Interviewer: The target is the sulfur carrier protein ThiS from Bacillaceae, and the binder is a nanobody. The structures are modelled and every effect on binding is a computed prediction, not a measurement. Residues are counted straight along each chain as shown.
Target: MKVTLNGESVQLPEHITFVSDVLKHYNIHEKIVVVEVNGKILSRLEHENTRLADNDRIEIVHFVGGG
Starting nanobody, the first parent sequence: QVQLVESGGGLVQAGGSLRLSCAASGFTISDYNTAWYRQAPGKEREWVAAILKIDNTLKYADSVKGRFTISRDNAKNTVYLQMNSLKPEDTAVYYCYVFGEDEYWGQGTQVTVSA

Co-folded model of the target and the binder:
């Protein structure tokens, strides 16, 4: 599927279904990021339950630095 | 012990205003991202607003933009949600959610908006 990730168009592998799959694909630990899909901030439970679709807008913002 | 306590909910007529508070104890709330969620009966919990730790960026769901304002008072260790121009569809239990290295949910406060 094709999505926008942090403002860039990317092609995700066919096995990627949920937001948590995207985090695994990029080796991102969920505790260090805020994830926004189509303008909605996701709770961590929603990382596992939010199914992605073509043309979804995904923003992953790192907030590591406080210790 | 860590605790989040929401308050400020109640019954209000459409067009009215309420201010919700999320008071934190056992940790410093400004060390975390903070968001408000809401859940109406029979519906999934949905995101409403957030104040992000990294740069204090404010984010709002499209359905509340221009009507709701999130803010934080570090001296009181409290995050607020100012809700103006309330509509019946804003009726829900509102939950405070903090997340970062750990995550915590409050118990919720009921907001009821009558027509």
């Amino acid at each position: 599927m094709k999505v926008t990730l942090n403002g860039e168009s990317v092609q995700l592998p066919e096995h990627i279904t949920f937001v948590s799959d995207v985090l695994k694909h990029y080796n991102i630990h969920e505790k260090i990021v805020v994830v926004e899909v189509n303008g909605k901030i996701l709770s961590r439970l929603e990382h596992e339950n939010t199914r992605l679709a073509d043309n979804d807008r995904i923003e992953i913002v790192h907030f590591v630095g406080g210790g | 012990q860590v605790q989040l306590v929401e308050s400020g909910g109640g019954l209000v007529q459409a067009g009215g205003s309420l201010r919700l508070s999320c008071a934190a104890s056992g940790f410093t709330i400004s060390d975390y991202n903070t968001a408000w969620y809401r859940q109406a009966p029979g519906k999934e919990r949905e995101w409403v607003a957030a104040i992000l730790k990294i740069d204090n960026t404010l984010k709002y769901a499209d359905s509340v933009k221009g009507r709701f304002t999130i803010s934080r008072d570090n001296a009181k260790n409290t995050v607020y949600l100012q809700m103006n121009s309330l509509k019946p569809e804003d009726t829900a239990v509102y939950y405070c959610y903090v997340f970062g290295e750990d995550e915590y949910w409050g118990q919720g406060t009921q907001v009821t908006v009558s027509a």
The first candidate carries N33→Q, in CDR1. What does it do?

Designer: Predicted binding is essentially unchanged, so the parent sequence stays. N33 only grazes the target's V34 and F63, while Q33 lies firmly against both. Elsewhere, the binder's Y37 and W105 lose their packing on the target's S43. A longer side chain of the same polar kind probably gains reach here, and the losses at S43 may offset it.

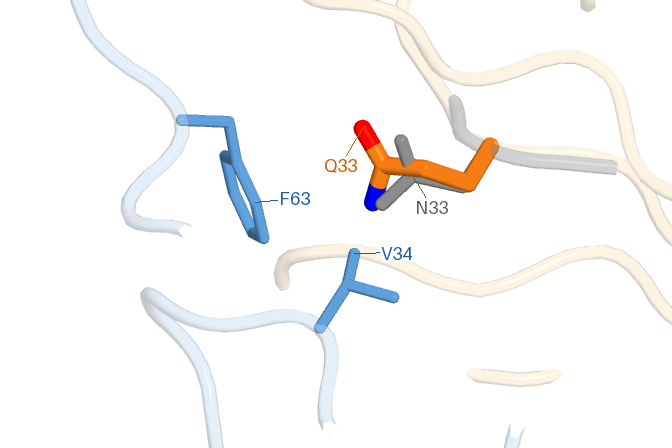
N33→Q beside the target's V34 and F63, with the old side chain gray, the new one orange and the target's residues blue. Each close-up shows one of several predicted models, with close polar atoms joined by dashes; some don't hold up in repeat predictions, and the text doesn't count them.

Interviewer: The next candidate pairs K53→R in CDR2 with Y97→F in CDR3. How does it fare?

Designer: It is expected to hurt badly, and the parent sequence is kept. K53 makes only slight contact with the target's F63. Y97 does more: it packs against S43, and its side chain hydrogen-bonds to the backbone of R44. With both mutations, the model no longer settles on a trustworthy arrangement. Phenylalanine lacks the hydroxyl needed for that hydrogen bond, which is a likely factor, but the pair cannot be separated here.

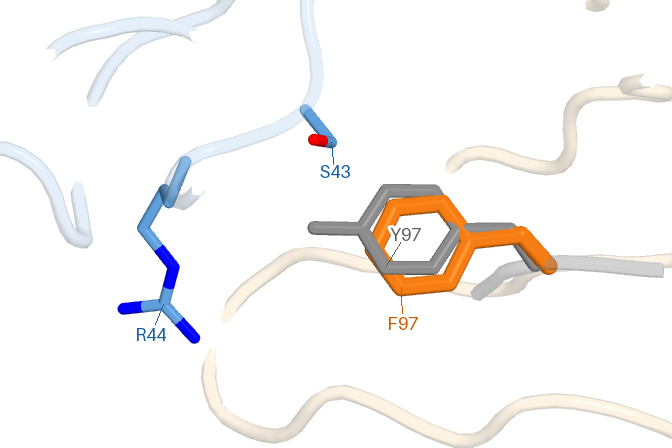
Y97→F beside the target's S43 and R44.

Interviewer: Now E101→D, a CDR3 mutation that shortens an acidic side chain. Does it matter?

Designer: No real difference is predicted, so the parent sequence stands. E101 lightly touches the target's K31 and R44. In the variant, the backbone of D101 hydrogen-bonds to K31. The negative charge is kept near two basic residues, which may be why so little changes.

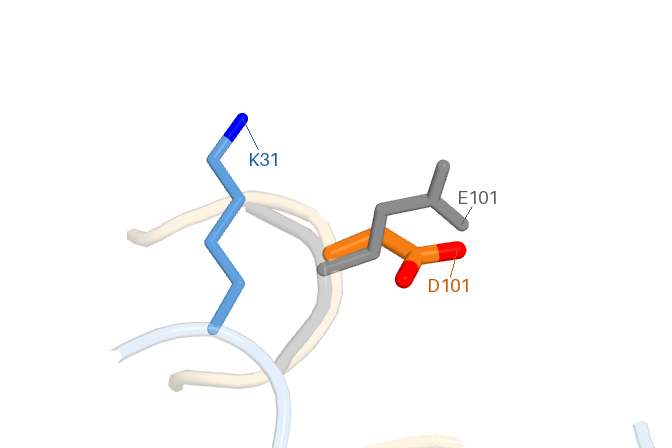
E101→D beside the target's K31.

Interviewer: Next come K59→R in CDR2 and E103→D in CDR3, together. What is the result?

Designer: Predicted binding stays level, and the parent sequence carries on. K59 forms a salt bridge with the target's E36 and packs on I41, and R59 does both as well. E103 lies against the target's R44, as does D103. The backbone of E101 also picks up a hydrogen bond to K31. Both mutations preserve charge, which plausibly explains the tie.

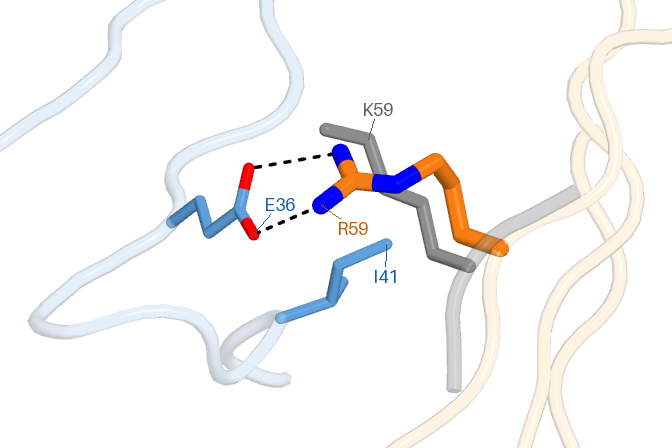
K59→R beside the target's E36 and I41.

Interviewer: K59→R appears again, this time with G100→T and E101→D, both in CDR3. What happens?

Designer: Predicted binding is far weaker, and the parent sequence remains. The expected contacts all become unreliable: the salt bridge from position 59 to the target's E36, the packing on I41, and the hydrogen bond from G100's backbone to R44. E101→D is neutral alone, and K59→R is neutral alongside E103→D. That casts suspicion on G100→T, perhaps because any side chain adds bulk at a glycine, but the trio is not dissected.

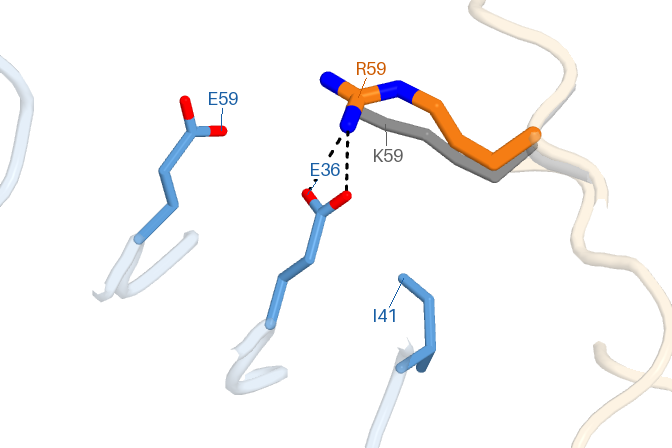
K59→R beside the target's E36, I41 and E59.

Interviewer: The following candidate has T34→N in CDR1 and E103→D in CDR3. Where does that land?

Designer: Predicted binding is stronger, and this candidate becomes the parent sequence. Position 34 of the binder has no steady contact with the target before or after. D103 keeps its predecessor's packing on the target's R44, and the binder's F99 now packs there too. That extra contact may contribute, but the contacts don't show which mutation matters, or whether both do.

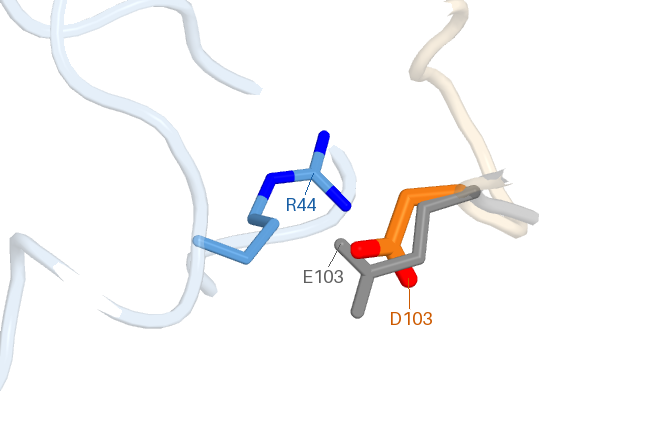
E103→D beside the target's R44.

Interviewer: N33→Q is now tried on this new parent sequence. Is the answer any different?

Designer: Again there is no meaningful change, and the parent sequence is retained. Here N33 already packs on the target's F63, and Q33 covers V34 as well. The longer amide seems well tolerated, though its added contact brings no predicted gain by itself.

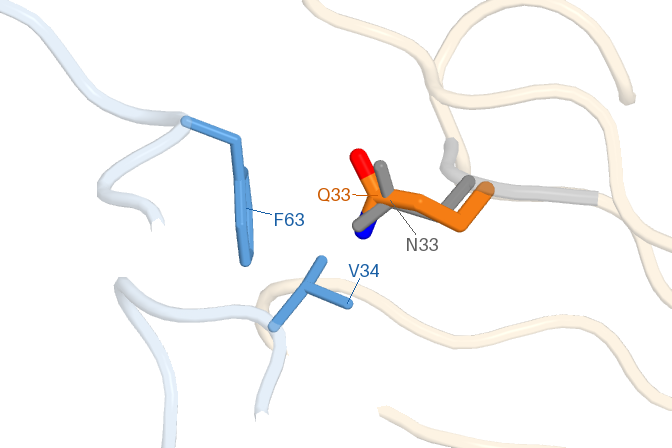
N33→Q beside the target's V34 and F63, in the new parent sequence.

Interviewer: And E101→D on the same background?

Designer: Predicted binding holds steady once more, so the parent sequence doesn't move. E101 brushes the target's K31, whereas D101 forms a hydrogen bond to it through its backbone. As before, the acidic character facing a lysine is preserved, a reasonable explanation for the tolerance.

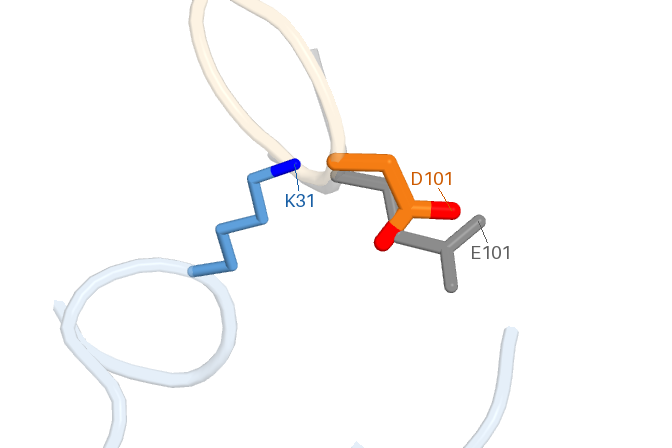
E101→D beside the target's K31, in the new parent sequence.

Interviewer: The next candidate puts a larger aromatic at Y97, Y97→W, along with E101→P. What does that do?

Designer: It is expected to hurt severely, and the parent sequence is kept. Y97's packing on the target's S43 and its side-chain hydrogen bond to the backbone of R44 are no longer modelled reliably, nor is the light touch of position 101 on K31. Tryptophan is bulkier than tyrosine and proline is rigid, so either could be disruptive. The candidate doesn't tell them apart.

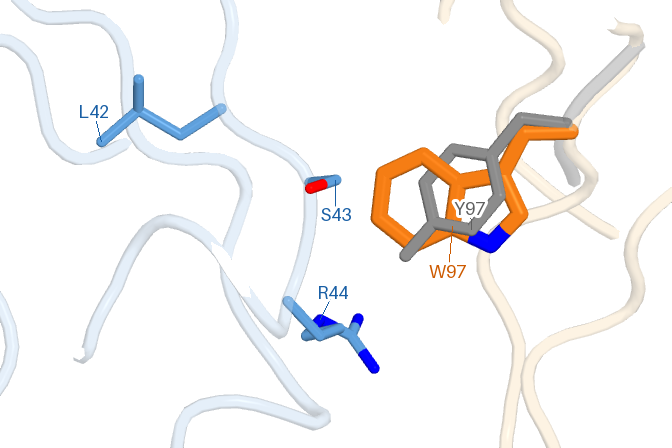
Y97→W laid onto the earlier design's pose, beside the target's L42, S43 and R44.

Interviewer: Back to CDR2, with K53→I alone. What is the effect of swapping a charge for a greasy side chain?

Designer: This one is expected to help, and it becomes the parent sequence. K53 and I53 both pack on the target's F63, but isoleucine offers a hydrophobic surface to that aromatic ring, which probably suits it better than a charged lysine. The neighbors shift: the binder's I54 moves its packing from F63 to V61, and N33 loses its firm contact with F63.

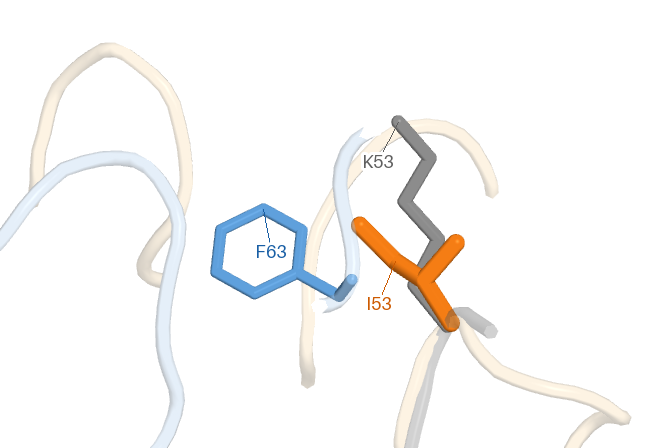
K53→I beside the target's F63.

Interviewer: Now L52→V in CDR2 with G100→Q in CDR3. How does that pair do?

Designer: Much weaker binding is predicted, and the parent sequence stays. L52 packs on the target's V34 and I41, and G100's backbone hydrogen-bonds to R44. Neither contact survives in a dependable model. Valine fills less space than leucine, and glutamine adds a side chain where there was none; either could be to blame.

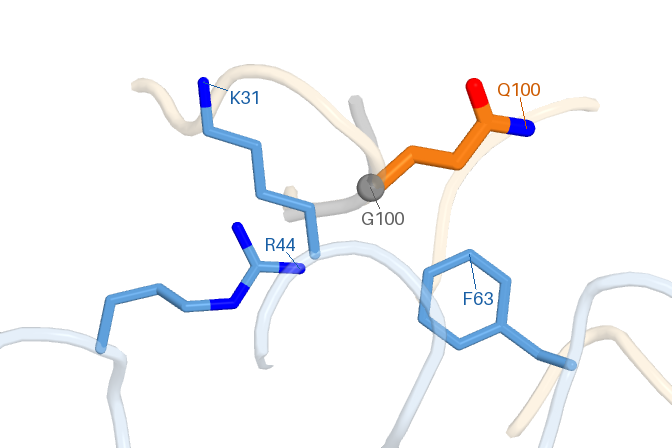
G100→Q beside the target's K31, R44 and F63.

Interviewer: I53→T tests the newly placed isoleucine. Does threonine serve as well?

Designer: Predicted binding is weaker, though not drastically, and the parent sequence keeps I53. Threonine still packs on the target's F63, so the contact itself isn't lost. The likelier difference is its quality: threonine is more polar and gives F63 less hydrophobic surface.

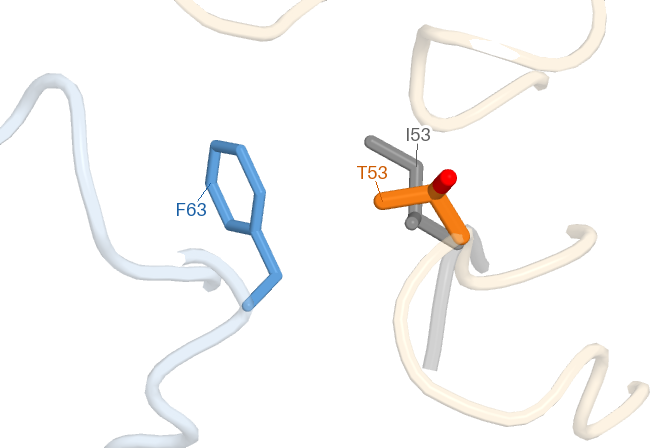
I53→T beside the target's F63.

Interviewer: What about going bigger at that position, with I53→W, together with L52→M?

Designer: The pair is expected to do serious harm, so the parent sequence is unchanged. W53 reaches more of the target, packing on F63, V64, G65 and G66. Yet M52 keeps only V34 and gives up I41, and the binder's I54 loses V61. Tryptophan's size may disturb the surrounding fit, but the two mutations come together, so their shares are unknown. More contact at one residue clearly doesn't guarantee a better prediction.

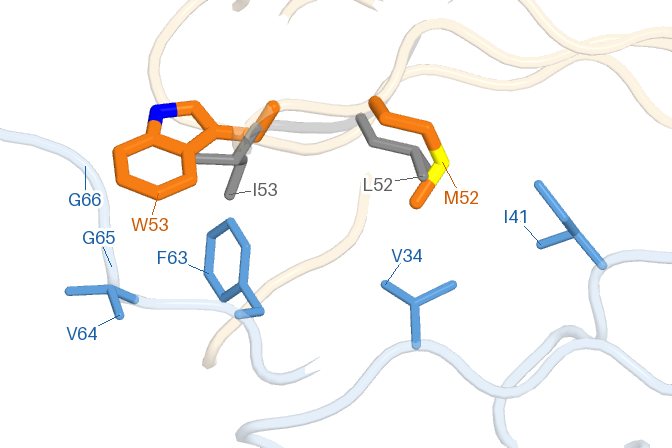
I53→W and L52→M beside the target's V34, I41, F63, V64, G65 and G66.

Interviewer: Y97→A now stands alone. What does removing the aromatic side chain do?

Designer: Predicted binding is far weaker, and the parent sequence retains Y97. The packing on the target's S43 and the hydrogen bond to R44's backbone both depend on this side chain, and the model has no reliable placement without it. Alanine has neither the ring nor the hydroxyl. Because nothing else changes, this loss does belong to position 97.

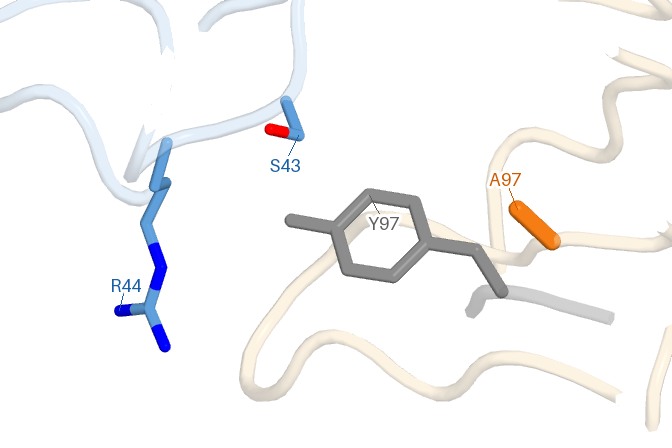
Y97→A beside the target's S43 and R44.

Interviewer: Next is a triple: N33→Q in CDR1, I54→V in CDR2 and E101→D in CDR3. What comes of it?

Designer: Predicted binding is stronger, and the triple becomes the parent sequence. Q33 packs firmly on the target's V34 and F63, which N33 only skims. V54 packs on F63, where I54 had packed on V61. D101 stays in light contact with K31 and now R44. The gathering of side chains around F63 may help, but I54→V is never tested alone, so the gain belongs to the set.

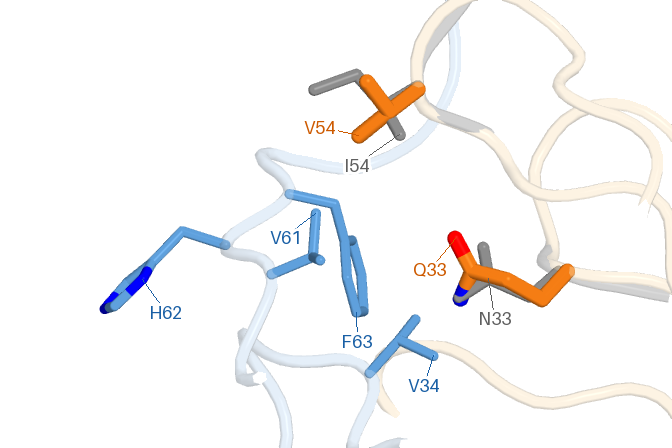
I54→V and N33→Q beside the target's V34, V61, H62 and F63.

Interviewer: S30→T, in CDR1, is a small change. Does it register?

Designer: Hardly: predicted binding is about the same, and the parent sequence stands. Neither S30 nor T30 has a steady contact with the target, and both are small hydroxyl-bearing residues, so a neutral result is unsurprising.

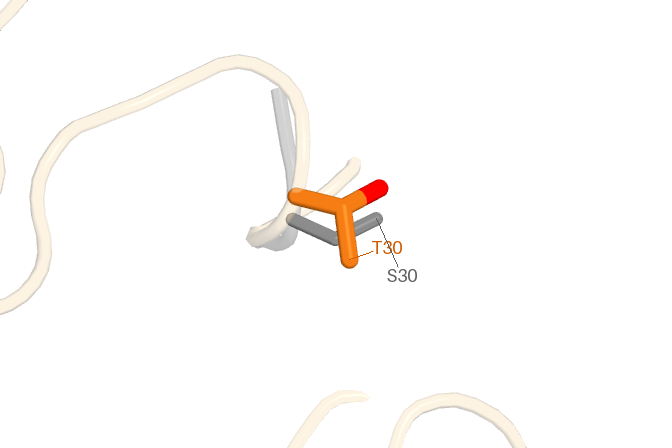
S30→T, with no target residue close enough to be drawn.

Interviewer: L52→W then puts a large aromatic in CDR2, by itself. What follows?

Designer: A large loss of binding is predicted, and the parent sequence keeps L52. That leucine packs on the target's V34, and with tryptophan the modelled interface stops being dependable. Both side chains are hydrophobic, so size is the more probable problem.

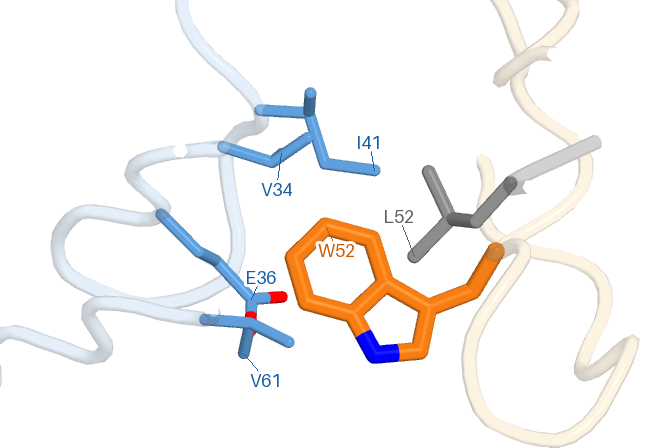
L52→W beside the target's V34, E36, I41 and V61.

Interviewer: Another triple: Q33→I in CDR1, K59→R in CDR2 and F99→W in CDR3. How does it compare?

Designer: It is expected to hurt heavily, and the parent sequence is retained. At stake are Q33's packing on the target's V34 and F63, K59's salt bridge with E36, and F99's packing on V34 and R44. None can be modelled with confidence afterward. Arginine at 59 is tolerated in one earlier pairing, so the loss of glutamine's polarity or the larger ring at 99 may matter more, but this remains unresolved.

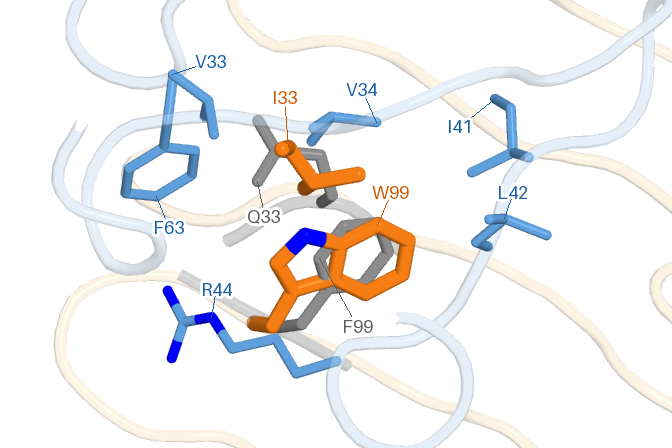
F99→W and Q33→I beside the target's V33, V34, I41, L42, R44 and F63.

Interviewer: So which design finishes best?

Designer: The parent sequence left standing, with N33→Q, T34→N, K53→I, I54→V, E101→D and E103→D. Its predicted binding is far stronger than the starting design's, though the modelled interface earns only moderate confidence.
Final nanobody: QVQLVESGGGLVQAGGSLRLSCAASGFTISDYQNAWYRQAPGKEREWVAAILIVDNTLKYADSVKGRFTISRDNAKNTVYLQMNSLKPEDTAVYYCYVFGDDDYWGQGTQVTVSA

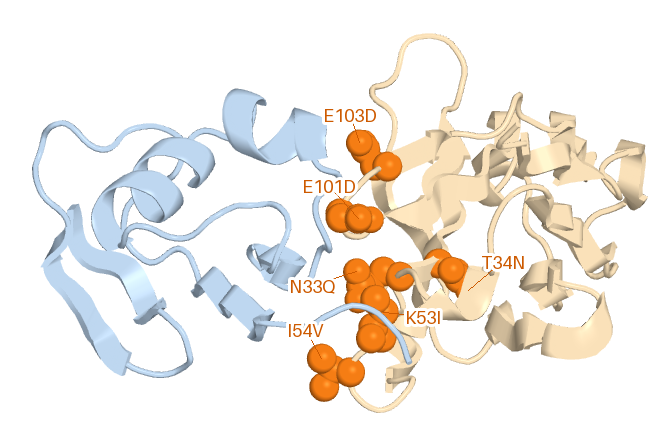
The whole final complex, target pale blue and binder pale orange, with the side chains that differ from the start as orange spheres.

Interviewer: What does this target want from a binder?

Designer: The predictions favor a tyrosine at 97, packing on the target's S43 and hydrogen-bonding to the backbone of R44; alanine alone there is very costly. They favor leucine at 52 against V34, and tryptophan is a poor replacement. At 53, a mid-sized hydrophobic residue suits F63: isoleucine beats both lysine and threonine, while tryptophan fails in company with L52→M.

Charge matters at the edges. A basic residue at 59 faces E36, and acidic ones at 101 and 103 sit near K31 and R44. Aspartate serves at both acidic positions, and glutamine is tolerated at 33. Glycine at 100 looks worth keeping for its backbone hydrogen bond to R44, as does phenylalanine at 99 against V34 and R44, but their replacements were only tried in combinations. The main things to avoid are oversized side chains in the packed center and any change that costs Y97 its contacts.